Biochemist: The target is a YlxR domain-containing protein from Propionibacteriaceae: MNPQRTCIGCRAVDDQTTLVRLVRQGVTVVDGTSPRLPGRGAYVHSHCLELAERRHAIRRAFGPGAELDPAARSVILRSGS

The starting antibody Fv is: VH: DVQLKQSGPGLVQPSQSLSITCTVSGFSPTEYEDHWVRQSPGKGLEWLGVIYDDGNTDYNAAFISRLTISKDNSKSQVFFKMNSLQANDTGIYYCGRDVLSINKEYWGQGTSVTVSS VL: DIQMTQTTSSLSASLGDRVTISCRASQDIYKLVNWYQQKPDGTVKLLIYYANRLQSGVPSRFSGSGSGTDYSLTISNLEQEDIATYFCQQLKSNPYTFGGGTKLEIK

Where do they meet?

Structural biologist: The heavy chain faces a basic patch of R11, R54, R55 and R60. The light chain covers C10 to D14, H45, the helix bearing H47, C48 and E50, and terminal S81. Antibody residues carry H: or L:, target residues have no prefix, and numbering is sequential along each chain. All structures and binding effects here are computed, not measured.

Biochemist: What do H:E31Y in CDR-H1 and H:D53G in CDR-H2 do?

Structural biologist: This mutant is expected to be a stronger binder and becomes the current lead. The glutamate only grazed R60, whereas tyrosine packs against it and hydrogen-bonds to the R55 backbone. That may outweigh the salt bridge to R60 that glycine gives up, though neither mutation is tested alone.

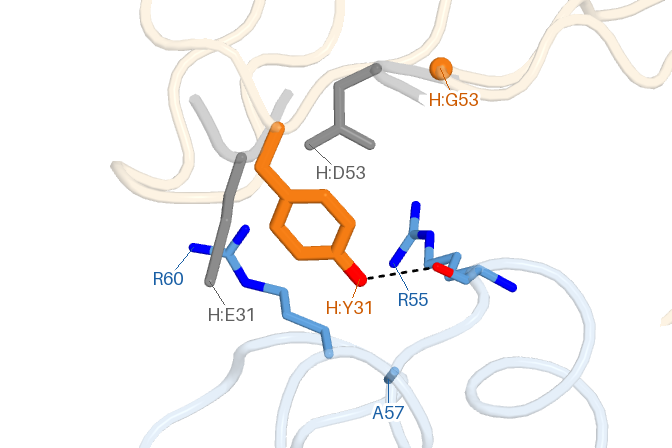
H:E31Y and H:D53G near R55, A57 and R60, with old side chains gray, new ones orange and target residues blue. These views use one predicted model apiece and draw its polar contacts as dashes; the text follows the consensus of the predictions, so the two can differ.

Biochemist: And H:L100I in CDR-H3 with framework L:Y49R?

Structural biologist: A far weaker binder is expected. The leucine lay against R55, its backbone bonded to R11, and the tyrosine covered A12. The mutant has no reliable docked structure, so the cause is unclear.

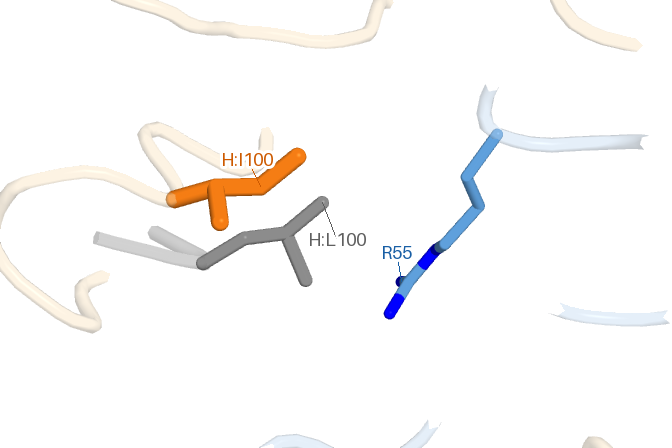
H:L100I beside R55.

Biochemist: What about H:Y52D in CDR-H2?

Structural biologist: It is expected to be a stronger binder, and takes over as the current lead. Tyrosine rested on R54; aspartate merely brushes H56. However, H:E33 gains a salt bridge to R54, H:D58 packs against that arginine, and H:N56 meets H56, although H:D54 loses its hydrogen bond there. Removing the ring may let acidic neighbors reach R54.

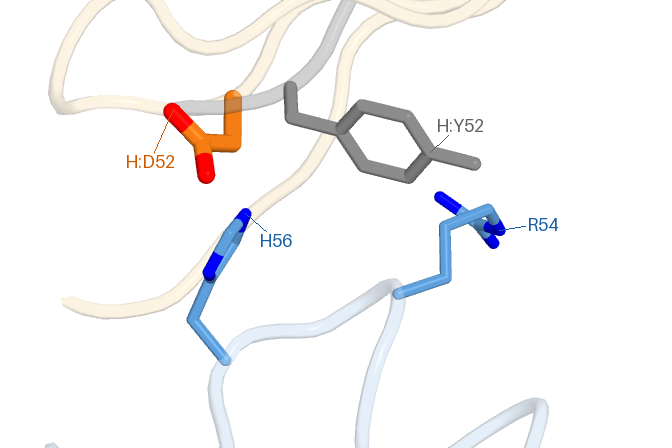
H:Y52D with R54 and H56.

Biochemist: How does L:Y30L in CDR-L1 fare?

Structural biologist: We expect a much weaker binder. Tyrosine packed against H47, G80 and S81 and hydrogen-bonded to the S81 backbone. With leucine, no convincing complex emerges, perhaps because a branched side chain fits that surface less well than a flat ring.

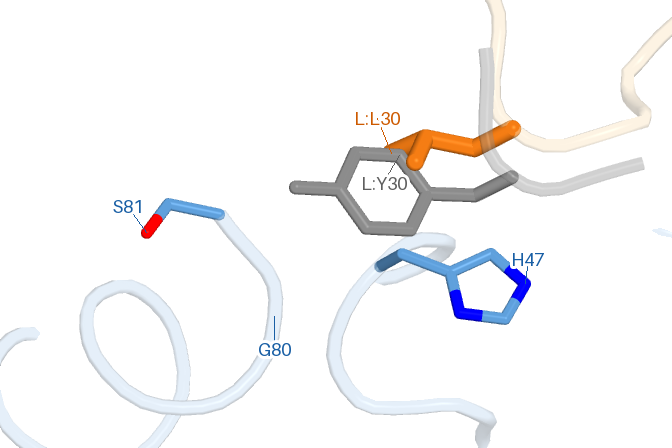
L:Y30L with H47, G80 and S81.

Biochemist: Take H:V50L in CDR-H2 with H:L100Q.

Structural biologist: The pair is expected to make a weaker binder. Either residue at H:50 hardly reaches R54. Glutamine keeps the leucine's contacts and adds packing on R11, but H:Y31 and L:K92 lose their hydrogen bonds to the backbones of R55 and H47. Those indirect losses may be the cost.

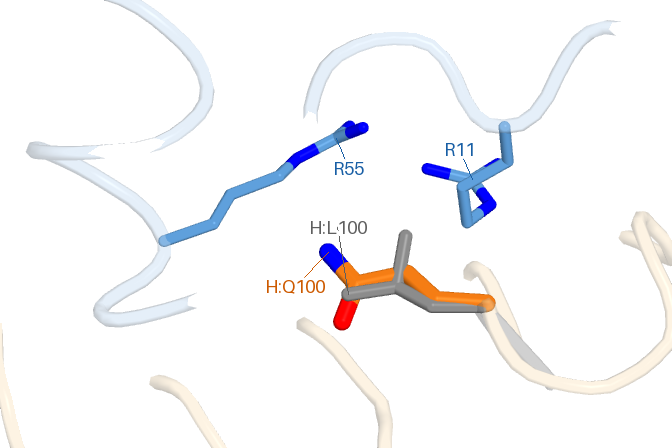
H:L100Q with R11 and R55.

Biochemist: And H:T30E in CDR-H1 with H:L100D?

Structural biologist: That mutant is expected to be a weaker binder. H:30 loses its marginal touch on R60. Aspartate forms salt bridges with R11 and R60, but gives up the leucine's packing on R55 and backbone bond to R11; H:N103 also loses its bond to R11. Extra charge pairs apparently fail to compensate.

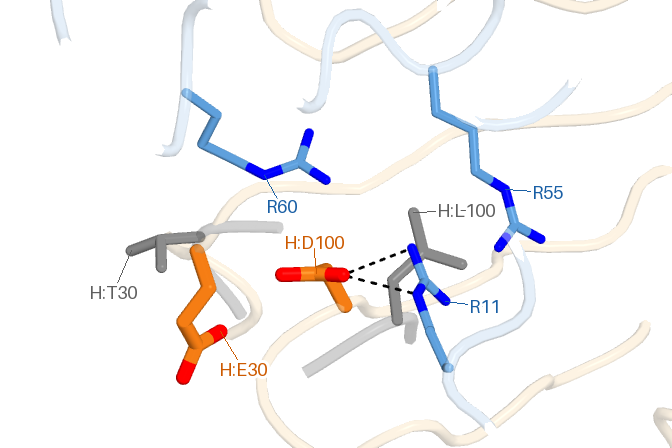
H:L100D and H:T30E with R11, R55 and R60.

Biochemist: What happens with H:D98Y in CDR-H3 and L:Y50M in CDR-L2?

Structural biologist: A much weaker binder is predicted. H:98 trades its salt bridge to R55 for packing. Methionine still covers C10 and A12, but has no hydroxyl to preserve the hydrogen bonds to H45 and H47. The backbone contacts made by H:Y31 and L:K92 also vanish. Either mutation could be responsible.

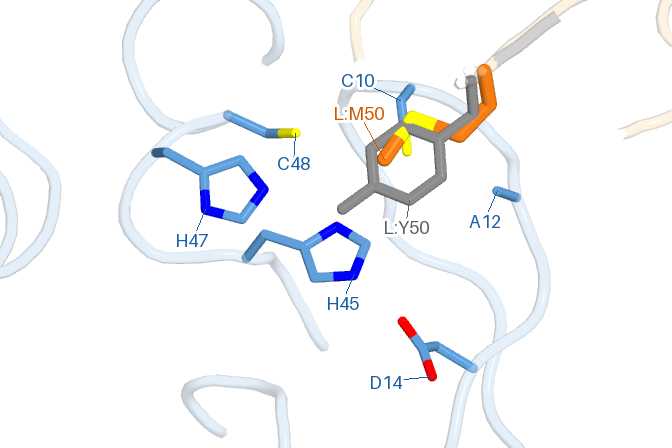
L:Y50M among C10, A12, D14, H45, H47 and C48.

Biochemist: How about L:L32H in CDR-L1?

Structural biologist: It is expected to be a weaker binder. Leucine sat against C48; histidine instead touches C10 and hydrogen-bonds to H47. Despite new polar contacts elsewhere, H:Y31 and H:D98 lose their bonds to R55. A nonpolar side chain probably suits the cysteine better.

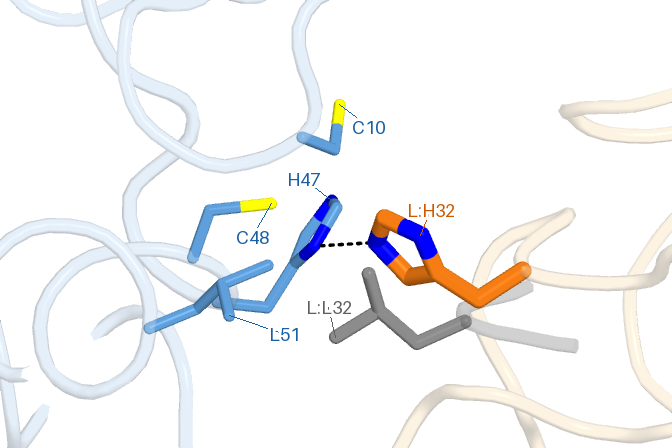
L:L32H with C10, H47, C48 and L51.

Biochemist: And H:E33R in CDR-H1 with H:D58E in CDR-H2?

Structural biologist: Expect a far weaker binder, with no dependable binding pose. H:E33 formed salt bridges with R54 and R55, and H:D58 lay against R54. Putting arginine between arginines plausibly turns attraction into repulsion, though the partner mutation may contribute.

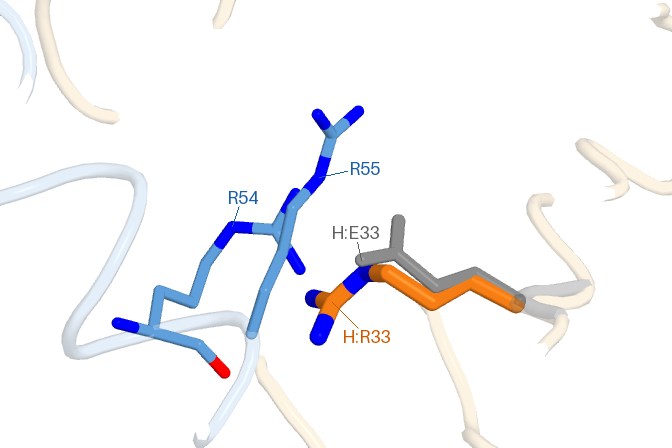
H:E33R, laid onto the earlier design's pose, with R54 and R55.

Biochemist: What of H:S101E in CDR-H3 with L:Y30F?

Structural biologist: This is expected to be a stronger binder, so both pass into the current lead. Phenylalanine keeps the packing on H47, G80 and S81 without the hydroxyl's hydrogen bond. H:101 shifts from skimming R11 to skimming R60, and H:T30 gains a hydrogen bond to R60, while H:E33 and H:D58 lose some packing. Added negative charge may suit the basic patch, but the contacts don't single out a cause.

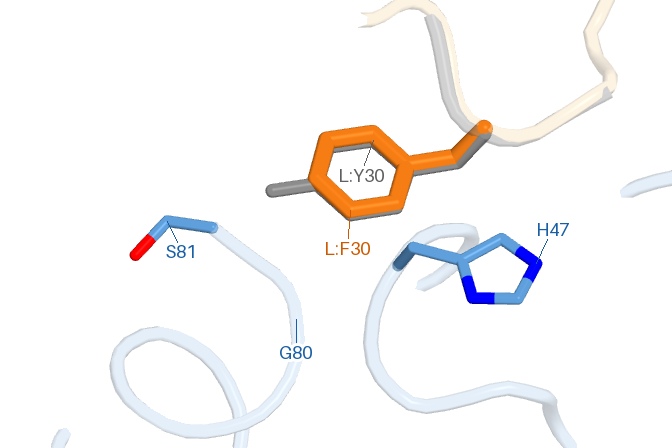
L:Y30F with H47, G80 and S81.

Biochemist: What does H:D98S do?

Structural biologist: It is expected to be about as strong a binder, and the current lead stays. Serine drops the salt bridge to R55, and H:T30 lets go of R60, but H:Y31, H:E33 and H:D58 gain packing on the arginines. That salt bridge seems dispensable.

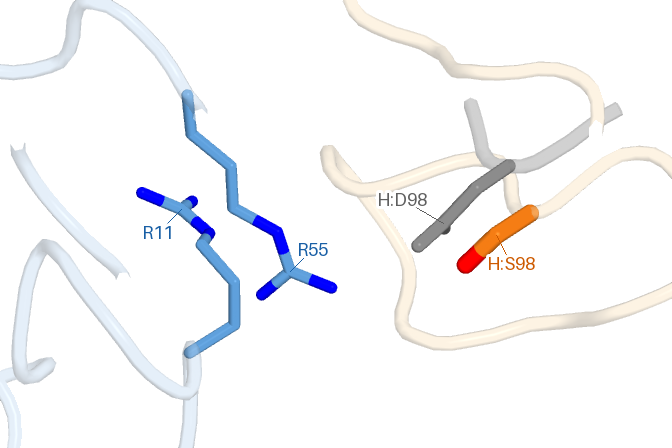
H:D98S with R11 and R55.

Biochemist: And L:L32K with L:R53N in CDR-L2?

Structural biologist: Together they are expected to give a much weaker binder. Lysine retains C48 and reaches the H47 backbone, yet L:Y50 and L:K92 lose their bonds to H47. The shorter, neutral asparagine scarcely meets A12, forfeiting the arginine's salt bridge to D14 and hydrogen bond to the V13 backbone. Both changes could hurt.

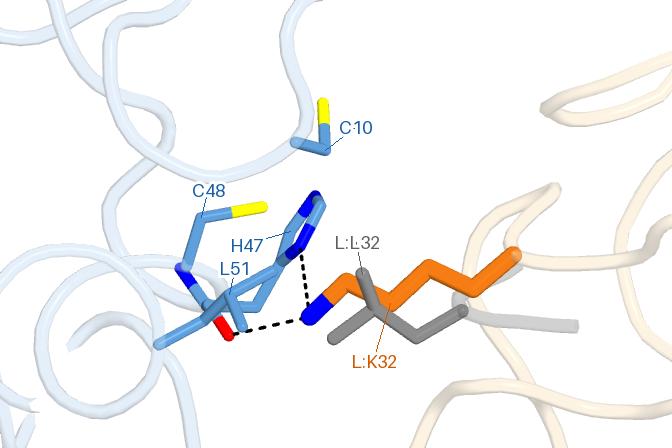
L:L32K with C10, H47, C48 and L51.

Biochemist: Suppose H:Y31E is combined with L:F30G.

Structural biologist: A weaker binder is expected. Glutamate forms a salt bridge with R60 but abandons R55. Glycine makes a backbone hydrogen bond to H47, with none of the ring's packing. Losing the rings probably matters, although this mutant still docks, so a missing ring cannot wholly explain L:Y30L.

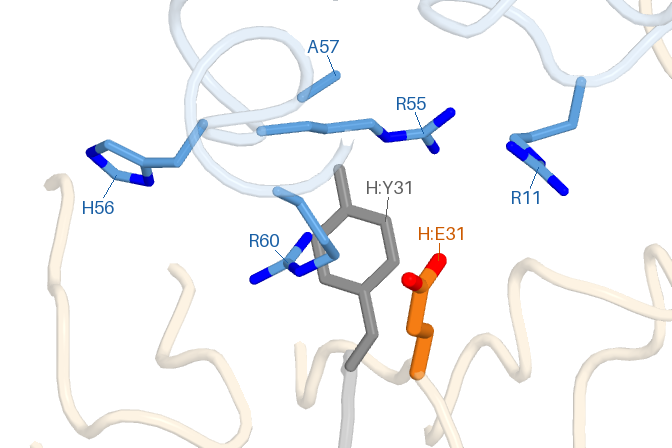
H:Y31E with R11, R55, H56, A57 and R60.

Biochemist: How about L:F30H with L:Y96W in CDR-L3?

Structural biologist: We expect neither a stronger nor a weaker binder, so the current lead stands. Histidine keeps a ring on H47 and hydrogen-bonds to the S81 backbone, though it packs less widely. Tryptophan stays against R54, exchanging a hydrogen bond there for packing on L51. Gains and losses may cancel.

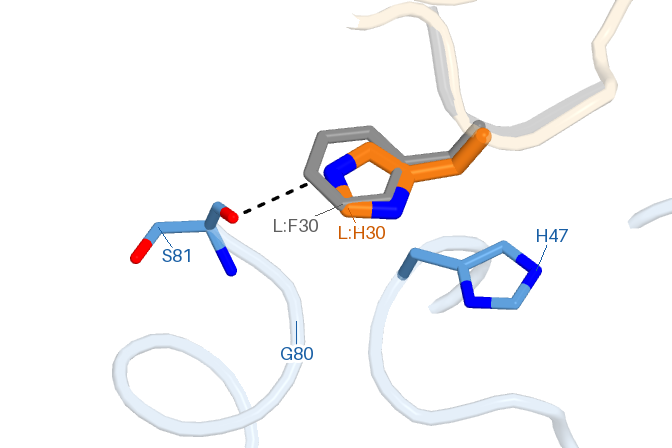
L:F30H with H47, G80 and S81.

Biochemist: And H:D98F?

Structural biologist: This one is expected to be a weaker binder. The ring packs on R11 and R55 in place of the salt bridge, while H:Y31 loses its bond to the R55 backbone, as it did in the mutant with H:D98Y. Since serine is tolerated, bulk is a likelier problem than lost charge.

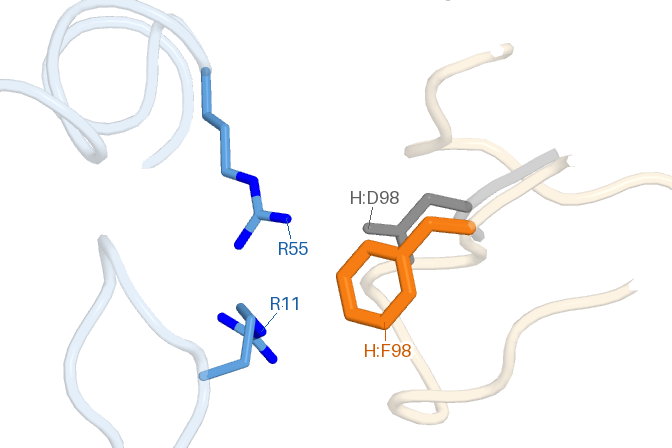
H:D98F with R11 and R55.

Biochemist: What about H:H35W in CDR-H1 with H:D52I?

Structural biologist: An equally strong binder is expected, roughly, and the current lead is kept. H:35 loses its faint contact with R54. Isoleucine packs on H56, which aspartate only brushed, and H:D54 regains its hydrogen bond there. So H:52 apparently needs no charge, consistent with the earlier gain coming from removing tyrosine.

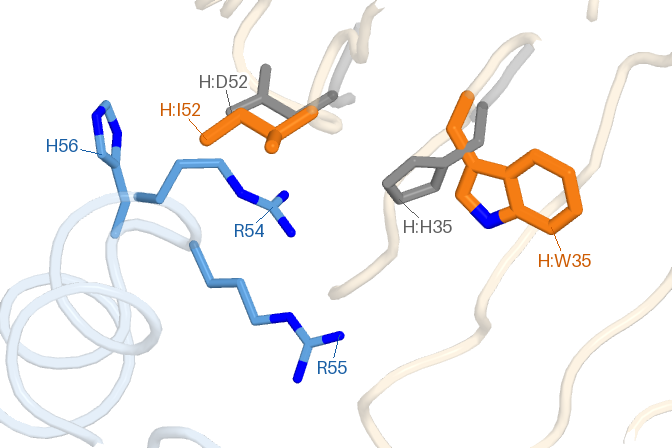
H:D52I and H:H35W with R54, R55 and H56.

Biochemist: Which design comes out best overall?

Structural biologist: The one carrying H:E31Y, H:Y52D, H:D53G, H:S101E and L:Y30F. It has a confidently modelled interface and is expected to be a much stronger binder than the start: VH: DVQLKQSGPGLVQPSQSLSITCTVSGFSPTYYEDHWVRQSPGKGLEWLGVIDGDGNTDYNAAFISRLTISKDNSKSQVFFKMNSLQANDTGIYYCGRDVLEINKEYWGQGTSVTVSS VL: DIQMTQTTSSLSASLGDRVTISCRASQDIFKLVNWYQQKPDGTVKLLIYYANRLQSGVPSRFSGSGSGTDYSLTISNLEQEDIATYFCQQLKSNPYTFGGGTKLEIK

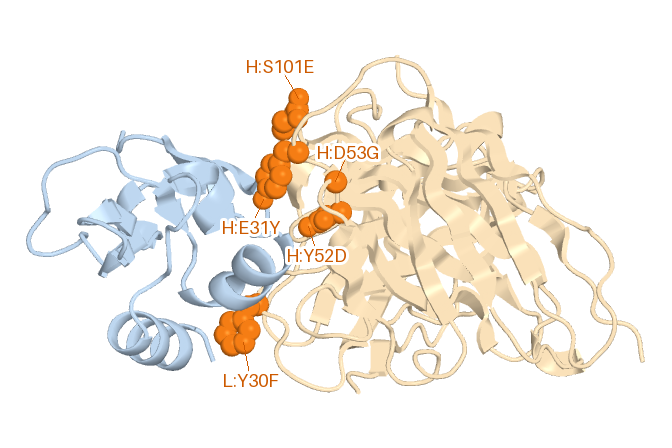
The whole final complex, with the target pale blue, the binder pale orange and side chains that differ from the start as orange spheres.

Biochemist: So what does this target want?

Structural biologist: At the basic patch, the predictions favor acidic H:E33 against R54 and R55, tyrosine at H:31 across R55 and R60, and a side chain smaller than tyrosine at H:52. H:98 does best small, charged or not, and an aromatic at L:96 covers R54.

Along the rest of the light chain, they favor a ring at L:30 against H47, leucine at L:32 against C48, L:Y50 bonding to H45 and H47, and L:R53 pairing with D14. L:K92 pairs with E50 but is never varied. The evidence for H:31, H:33, L:50, L:53 and L:96 comes from paired mutations, as does the case for keeping H:L100.

They argue against positive charge at H:33, aromatic bulk at H:98, leucine at L:30 and polar replacements at L:32. Nor do they reliably reward new salt bridges that come at the expense of packing and backbone hydrogen bonds.